# Nanobody variants against a MarR-type helix-turn-helix protein

The target is an HTH marR-type domain-containing protein from Actinomycetes.

Target sequence: MSHPRKNLDTLIHSPVRFSLMAALQNLEDVDFRFLAELLEVSDSTLSQSLTALSDAGLITIRKEPAGRRVRTWVGLTTEGKDAFARHLATLRAILDAGQETTPSAEPPERTTP

Starting nanobody, numbered sequentially along the chain: QVQLVETGGGLVQPGGSLRLSCAASGFTFSPPLMGWARQVPGKGLEWVSRILGNGWAVYQDSVKGRFTISRDNAKSTVYLQMNSLKPEDTAVYYCAKLSPRYGSGLDLWGQGTQVTVSS

Predicted starting complex, target first:
Amino acid sequence: MSHPRKNLDTLIHSPVRFSLMAALQNLEDVDFRFLAELLEVSDSTLSQSLTALSDAGLITIRKEPAGRRVRTWVGLTTEGKDAFARHLATLRAILDAGQETTPSAEPPERTTP
Amino acid sequence: QVQLVETGGGLVQPGGSLRLSCAASGFTFSPPLMGWARQVPGKGLEWVSRILGNGWAVYQDSVKGRFTISRDNAKSTVYLQMNSLKPEDTAVYYCAKLSPRYGSGLDLWGQGTQVTVSS
């Protein structure tokens, strides 16, 4: 049987990209400046992370004029939502595989991932 | 329909404090991204602070440590606590809601409340 770790999404499984996906999961569009400040990362680090997620189809990036500046908006795609949910399920499976419990007098209910 | 009503502005001396409130109505699903922007005399609108539905917030550099944004989702209200006020904080302060959907981009703004910091 294959260890559930092998199902981790290595793109999502980084401190910055995981936190980005978490900030977007409530279906709120969020601008670049908000994300950079929230996550306390440089603009270059955020841009690299957004590009990686966008190239994988997990987020959308839209640019709109704001006076003489351009404001960048980030949102979660349907594919991104699903990928994040699968990653969380994989993290849960890893935790469950690392825990062995002695059977109790009360039979446990089986759960399906 | 979403409506935003600001209160709590006024005249205050430098070093003083004010608390702005924004009563919001018409939300349908998740509490939306909300914020406070200000119109400084002779300048355009600028964001002061923004807050996600879960309370995660960001601030413009000039107000960090002095201003605190918060929200009460049960009351559909967003607050801006402004401490250590300076004359450069003088502005009309607007509550705003950003669209929660892709491609929308439409911000909704309140009527604004005047904050004047002067001796």

Every structure and binding outcome here is computed, and none has been measured.

## P31K, L52I, R101K and Y102K

The first mutant changes all three binding loops. In CDR1, Pro31 grazes target Glu28, and in CDR2, Leu52 rests on target Phe34. In CDR3, Arg101 has no stable partner and Tyr102 just reaches target Arg62.

Predicted binding is much stronger, and this becomes the current lead. Ile52 spans target Ala23, Leu27 and Phe34, while Lys31 meets target Leu27 and pairs its backbone with that of Glu28. Lys101 makes a backbone hydrogen bond to target Glu64, Lys102 lies against target Arg62 despite their like charges, and binder Ser99 bonds to Glu28. Broader hydrophobic contact and new hydrogen bonds probably both help, but the four changes share the credit.

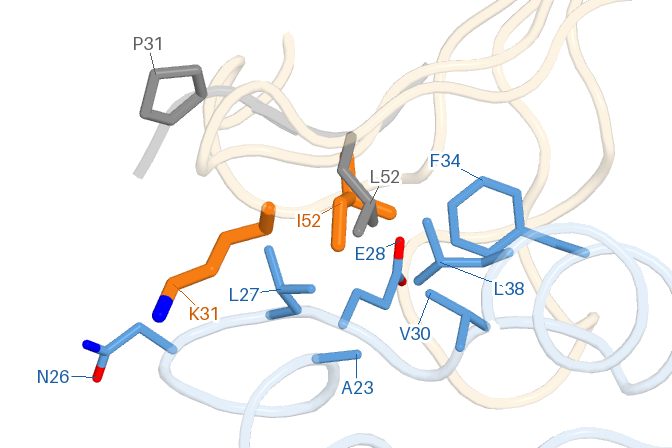
L52I and P31K near target Ala23, Leu27, Glu28 and Phe34, with old side chains gray, new ones orange and target residues blue. Each close-up shows one of several predicted models, with close polar atoms joined by dashes; the text goes by what most predictions agree on, which may be fewer bonds.

## P32A and G53N

Binder Pro32 and Gly53 only brush a target loop, at Glu28 and Leu27 respectively.

The pair gives stronger predicted binding and is carried forward. Ala32 hardly reaches Leu27, but Asn53 sits against it and hydrogen-bonds to the backbone of target Gln25 and Asn26. Among other shifts, binder Lys97 gains a salt bridge to Glu28 as Ser99 loses its bond there. An amide suits exposed loop backbone, so Asn53 is a plausible contributor, though its effect is not isolated.

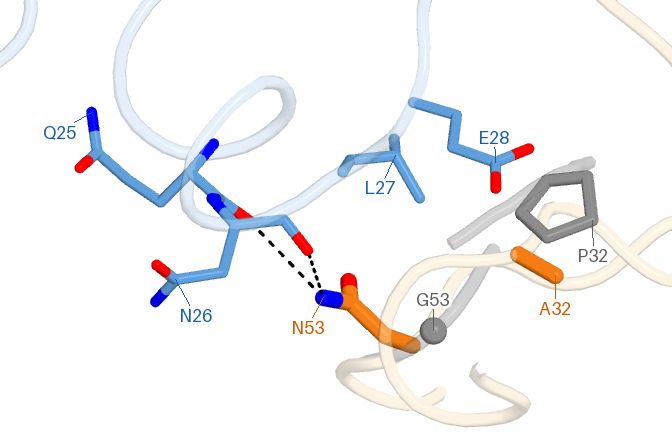
G53N and P32A beside target Gln25, Asn26, Leu27 and Glu28.

## R50T

Arg50 in CDR2 forms salt bridges with target Asp31 and Glu37 and leans on Phe34.

With threonine here, predicted binding is much weaker. Thr50 still touches Phe34, but both salt bridges disappear, and the binder also loses contacts at Leu33 and Pro100. A short, neutral side chain probably cannot replace arginine's reach toward the acidic residues.

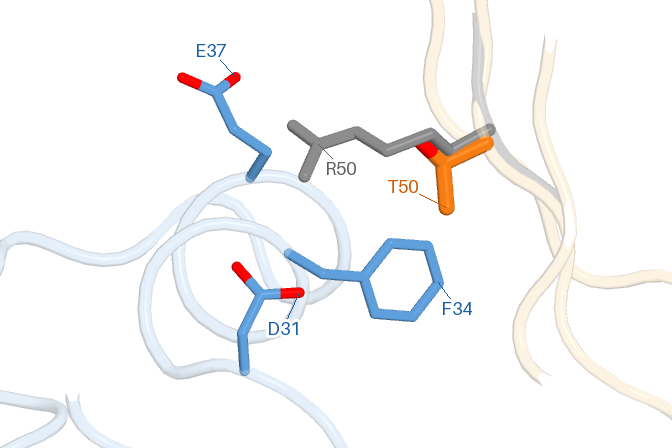
R50T with target Asp31, Phe34 and Glu37.

## A32F, W56L, K97E and P100K

In the current lead, Ala32 skims target Leu27, Trp56 covers target Ala23 and Leu38, and Lys97 pairs with target Glu28. Pro100 sits against target Asp29 and Trp73, with a backbone hydrogen bond to Arg62.

This mutant is predicted to bind far more weakly. Phe32 reaches Glu28, but Leu56 keeps only Leu38, Glu97 has no lasting contact, and Lys100 retains the packing without the hydrogen bond. Reversing a charge beside Glu28 and shrinking the tryptophan are both plausible costs.

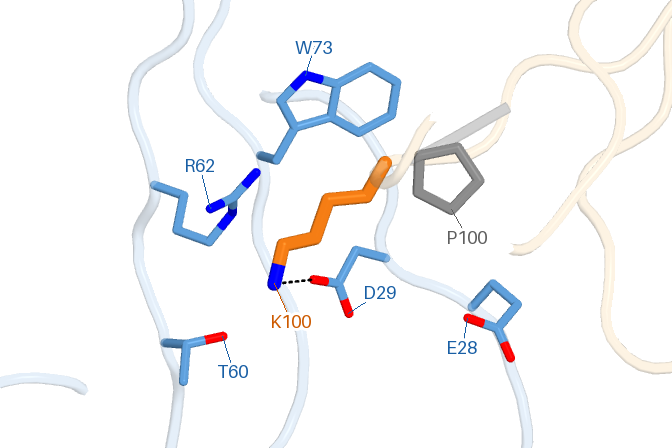
P100K among target Asp29, Arg62 and Trp73.

## N53F

Binder Asn53 bonds to the backbone of target Gln25 and Asn26 and touches Leu27.

Predicted binding weakens sharply. Phe53 lies against Asn26 and Leu27, but its ring cannot supply the amide's hydrogen bonds. Nonpolar contact appears to be a poor substitute along this loop.

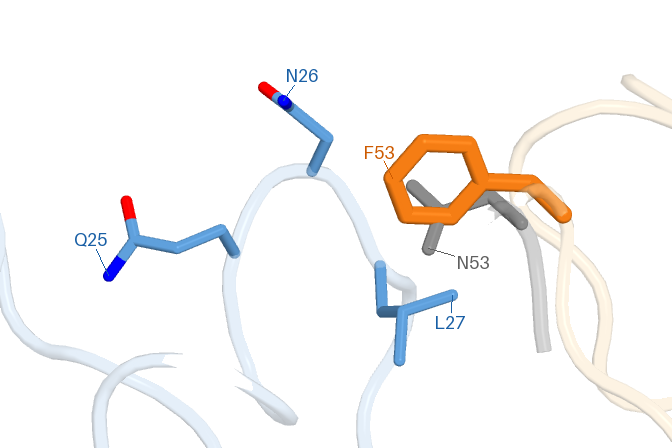
N53F beside target Gln25, Asn26 and Leu27.

## R50Y, N53D, K97Y and K102Y

Binder Arg50 pairs with target Asp31 and Glu37, and Lys97 with target Glu28. Asn53 holds the target loop's backbone, while Lys102 rests on target Arg62 and Glu64.

The result is much weaker predicted binding, with no reliable placement of the nanobody. New contacts cannot be read, but removing three positive charges and adding a negative one probably suits this acidic surface badly.

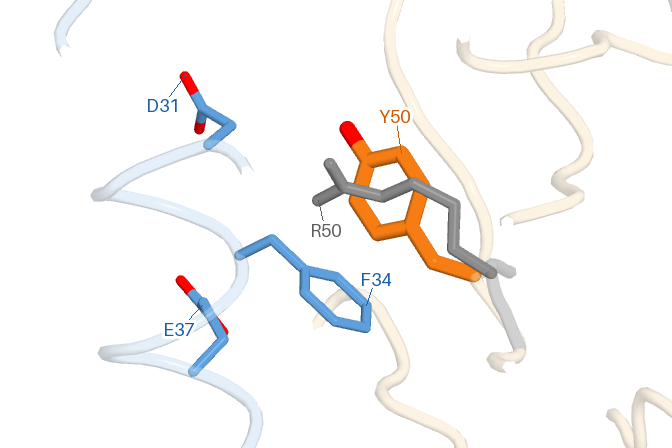
R50Y with target Asp31, Phe34 and Glu37.

## R50F and V58Y

Both positions face the same target helix. Binder Val58 touches its Phe34, Glu37 and Leu38, and Arg50 bridges Glu37 and nearby Asp31.

Modelled binding is far weaker with the two aromatics, and the binding geometry becomes uncertain. Phenylalanine cannot form salt bridges, and tyrosine may crowd the helix, though the two effects cannot be separated.

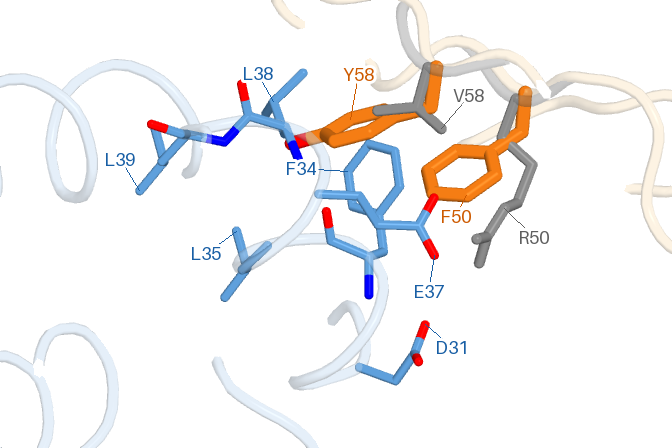
V58Y and R50F laid onto the earlier design's pose, near target Asp31, Phe34, Glu37 and Leu38.

## L33Y, S99F, G103N and G105E

Leu33 in CDR1 contacts target Val30 and Phe34. In CDR3, Ser99 and Gly105 lightly touch target Trp73 and Arg71 respectively, and Gly103 makes a backbone hydrogen bond to target Glu64.

Together these changes make predicted binding much weaker. Phe99 settles on Trp73, but binder Pro100 loses its hold on target Asp29, Arg62 and Trp73. Tyr33 keeps only Val30, and neither Asn103 nor Glu105 engages steadily. The larger side chains may push CDR3 out of position.

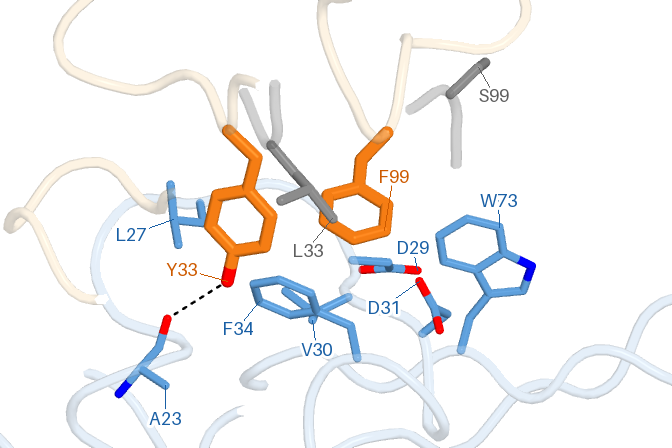
L33Y and S99F near target Val30, Phe34 and Trp73.

## R50L and S99W

This mutant replaces Arg50, the partner of target Asp31 and Glu37, and Ser99, which is at the edge of target Trp73.

Predicted binding is much weaker, and no dependable complex emerges. Leucine offers hydrophobic surface without the charge, and tryptophan may be too bulky at position 99, but there are no contacts to confirm either idea.

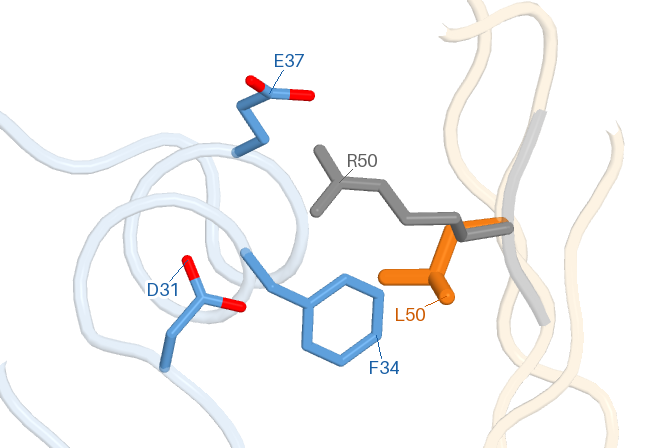
R50L laid onto the earlier design's pose, with target Asp31, Phe34 and Glu37.

## I52L

Binder Ile52 sits among target Ala23, Leu27 and Phe34, and this change restores the starting leucine.

The mutant has weaker predicted binding. Leu52 touches the same residues, so its contacts alone do not explain the difference. Elsewhere, binder Pro100 loses its bond to target Arg62, while Ser99 and Leu106 pick up target Glu28 and Ala66. Isoleucine, which branches closer to the backbone, may simply fit this patch better.

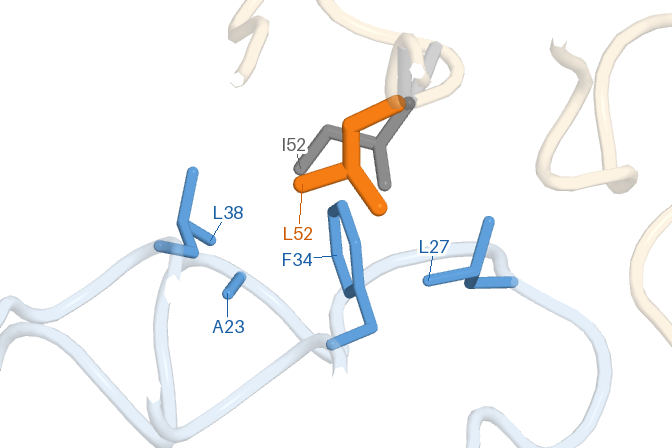
I52L among target Ala23, Leu27, Phe34 and Leu38.

## N53W and A57V

In CDR2, Asn53 bonds to the main chain of target Gln25 and Asn26, while Ala57 makes only glancing contact with target Leu38.

Binding is predicted to be far weaker, and the nanobody has no trustworthy position. Losing the amide is a likely cost, as with Phe53, although Val57 may contribute.

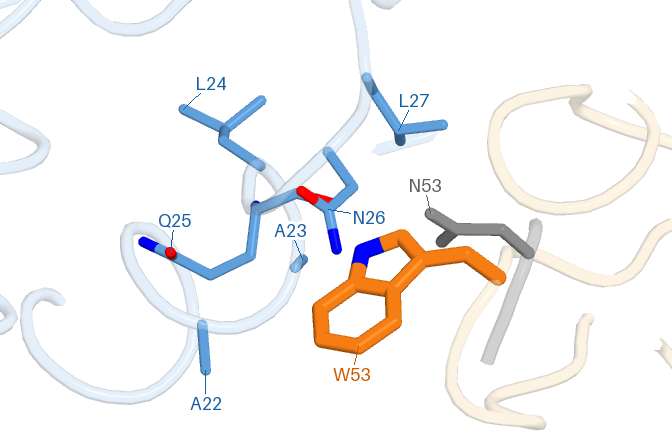
N53W near target Ala23, Gln25, Asn26 and Leu27.

## K31D, L33H, I52L and K102D

Binder Lys31 pairs backbones with target Glu28, and Lys102 touches target Arg62 and Glu64. Leu33 and Ile52 share the hydrophobic patch around target Phe34.

Much weaker predicted binding follows, without a well-defined complex. I52L is already unfavorable alone. Histidine may add to the cost by making the patch more polar, and the aspartates bring negative charge near target glutamates.

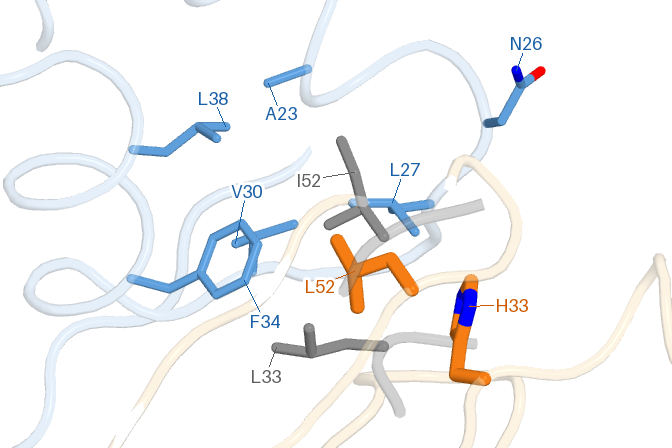
I52L and L33H near target Ala23, Leu27, Val30 and Phe34.

## L33E and R50N

Binder Leu33 and Arg50 both touch target Phe34. The leucine also meets target Val30, and the arginine bridges Asp31 and Glu37.

Predicted binding is weaker than for the current lead. Both new residues keep Phe34, and binder Trp56 gains target Ala22, but the salt bridges are gone and Glu33 sits near the like-charged Asp31. Poorer charge matching is the likely reason. The contacts do not clearly explain why the loss is milder than with R50T alone.

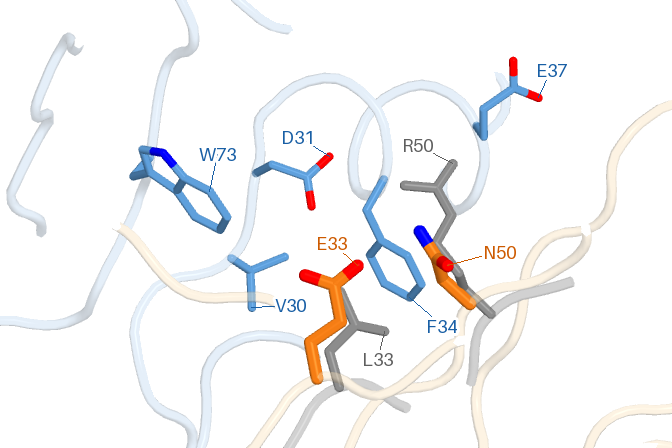
L33E and R50N with target Val30, Asp31, Phe34 and Glu37.

## L33A, N53S, K102R and G105S

Binder Leu33 covers target Val30 and Phe34, and Asn53 bonds to the target loop. Lys102 lies along target Arg62 and Glu64, with Gly105 just within reach of target Arg71.

The prediction is for far weaker binding, with an arrangement too uncertain to interpret. Alanine and serine may be too short to preserve the contacts at positions 33 and 53, but the CDR3 changes could matter too.

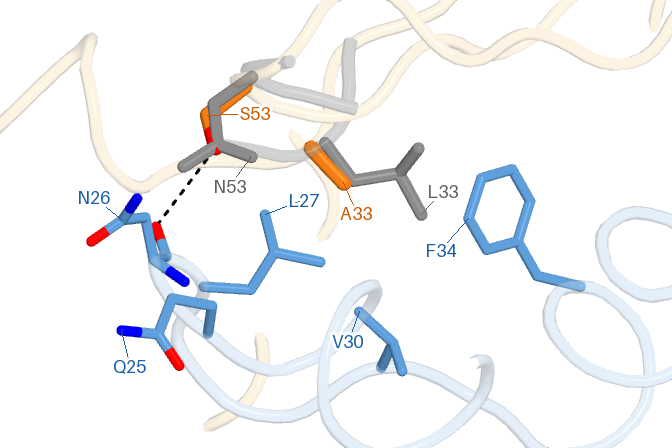
N53S and L33A near target Gln25, Asn26, Val30 and Phe34.

## W56F and V58A

Binder Trp56 spans target Ala23 and Leu38, and Val58 lies against target Phe34, Glu37 and Leu38.

Trimming both leaves predicted binding much weaker and the complex unresolved. The replacements are still hydrophobic, which suggests that this helical surface also needs enough side-chain volume to cover it.

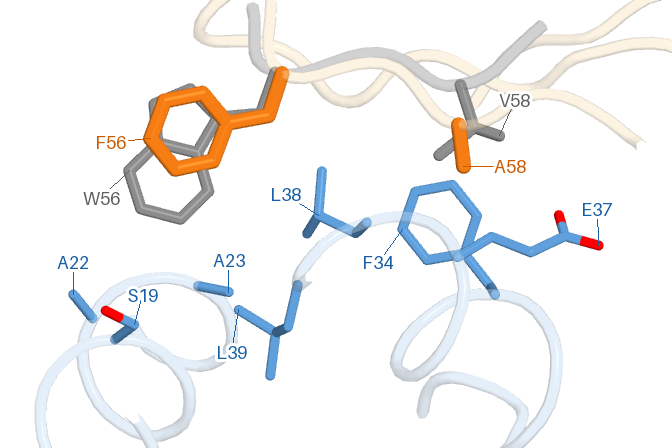
V58A and W56F with target Ala23, Phe34, Glu37 and Leu38.

## N53L

Here Asn53, the binder's link to the backbone of target Gln25 and Asn26, becomes a nonpolar residue of similar shape.

Predicted binding is far weaker, and the nanobody cannot be placed with confidence. Since leucine is much closer to asparagine in size than the aromatics are, missing hydrogen bonds seem a better common explanation than bulk.

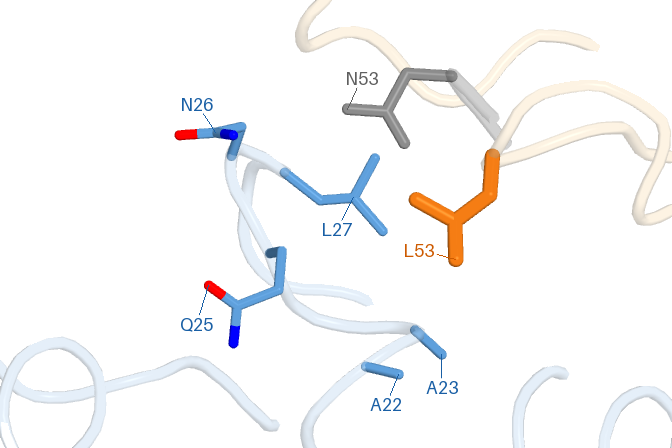
N53L laid onto the earlier design's pose, beside target Gln25, Asn26 and Leu27.

## V58K, K102N, G103N and G105R

Binder Val58 contacts target Phe34, Glu37 and Leu38. On the target's strands, Arg62 and Glu64 meet binder Lys102, Glu64 bonds to the backbone of Gly103, and Arg71 brushes Gly105.

This combination is much weaker in predicted binding. Lys58 gains a salt bridge to target Glu40 and a hydrogen bond to the Glu37 backbone, but leaves Phe34. None of the three new CDR3 residues holds a steady contact. The added polar bonds apparently cannot repay those losses.

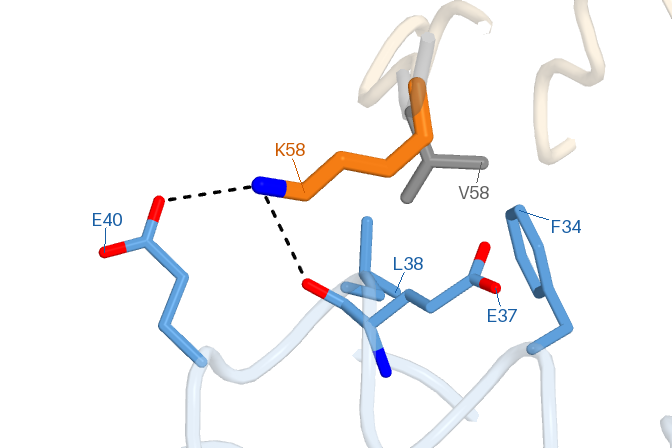
V58K with target Phe34, Glu37, Leu38 and Glu40.

## P100R

Pro100 in CDR3 rests on target Asp29 and Trp73, and its backbone bonds to target Arg62.

Arginine makes predicted binding stronger, and this mutant becomes the current lead. Arg100 keeps Trp73, pairs backbones with Asp29 and forms a salt bridge to target Glu64. Binder Ser99 and Lys101 also engage target Glu28. Unlike proline, arginine has a backbone NH to donate and a long, charged side chain. These gains seem to outweigh the lost Arg62 bond and the nearby positive charge of target Arg71.

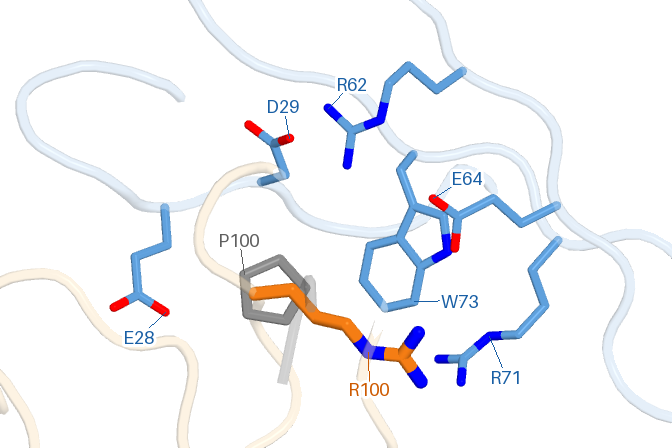
P100R among target Asp29, Arg62, Glu64, Arg71 and Trp73.

## T28N and K101M

Binder Thr28 only grazes target Glu28, while Lys101 lies against it.

Predicted binding is essentially unchanged, so the current lead stays. Asn28 remains peripheral and Met101 keeps the contact with Glu28, suggesting that a positive charge is not essential at position 101.

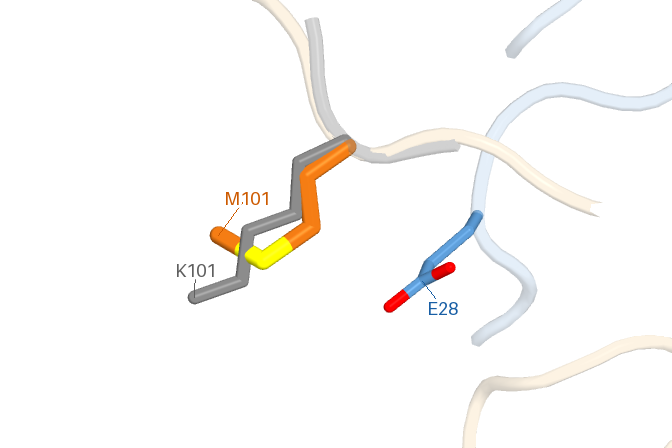
K101M beside target Glu28.

## What this target wants from a binder

The best design overall is the P100R mutant, which also carries P31K, P32A, L52I, G53N, R101K and Y102K. Its predicted binding is much stronger than that of the start, and its interface is modelled with confidence.

Final sequence: QVQLVETGGGLVQPGGSLRLSCAASGFTFSKALMGWARQVPGKGLEWVSRIINNGWAVYQDSVKGRFTISRDNAKSTVYLQMNSLKPEDTAVYYCAKLSRKKGSGLDLWGQGTQVTVSS

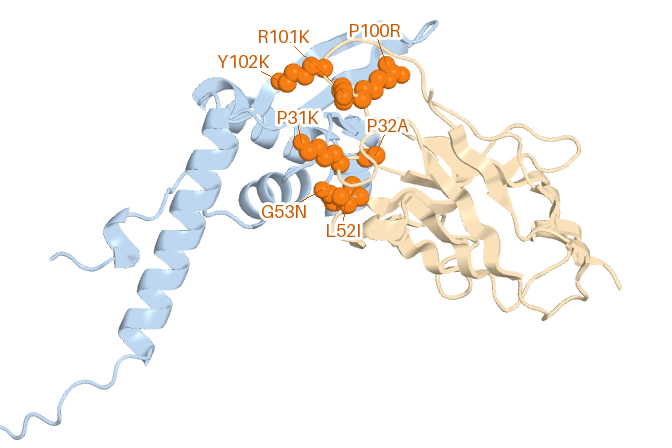
The whole final complex, with the target pale blue, the binder pale orange and side chains that differ from the start as orange spheres.

The predictions favor a fitted hydrophobic surface, made of binder Leu33, Ile52, Trp56 and Val58, over target Ala23, Leu27, Val30, Phe34 and Leu38. Isoleucine is preferred to leucine at position 52. Along the target loop they favor hydrogen bonds to the main chain, from a small amide at binder position 53 and from the backbone of Lys31.

They also favor long, positive side chains opposite target acids: Arg50 at Glu37, Lys97 at Glu28 and Arg100 at Glu64. Binder Asp107 supplies the reverse pairing with target Arg71, and the small Ser99 bonds to target Glu28.

Single changes give the firmest support for Arg50, Ile52, Asn53 and Arg100, and the predictions argue most clearly against removing the charge at position 50 or putting a hydrophobic residue at 53. With less certainty, because the changes come in groups, they disfavor smaller residues at 56 and 58, new acids facing target acids, and added bulk at Ser99 or the CDR3 glycines.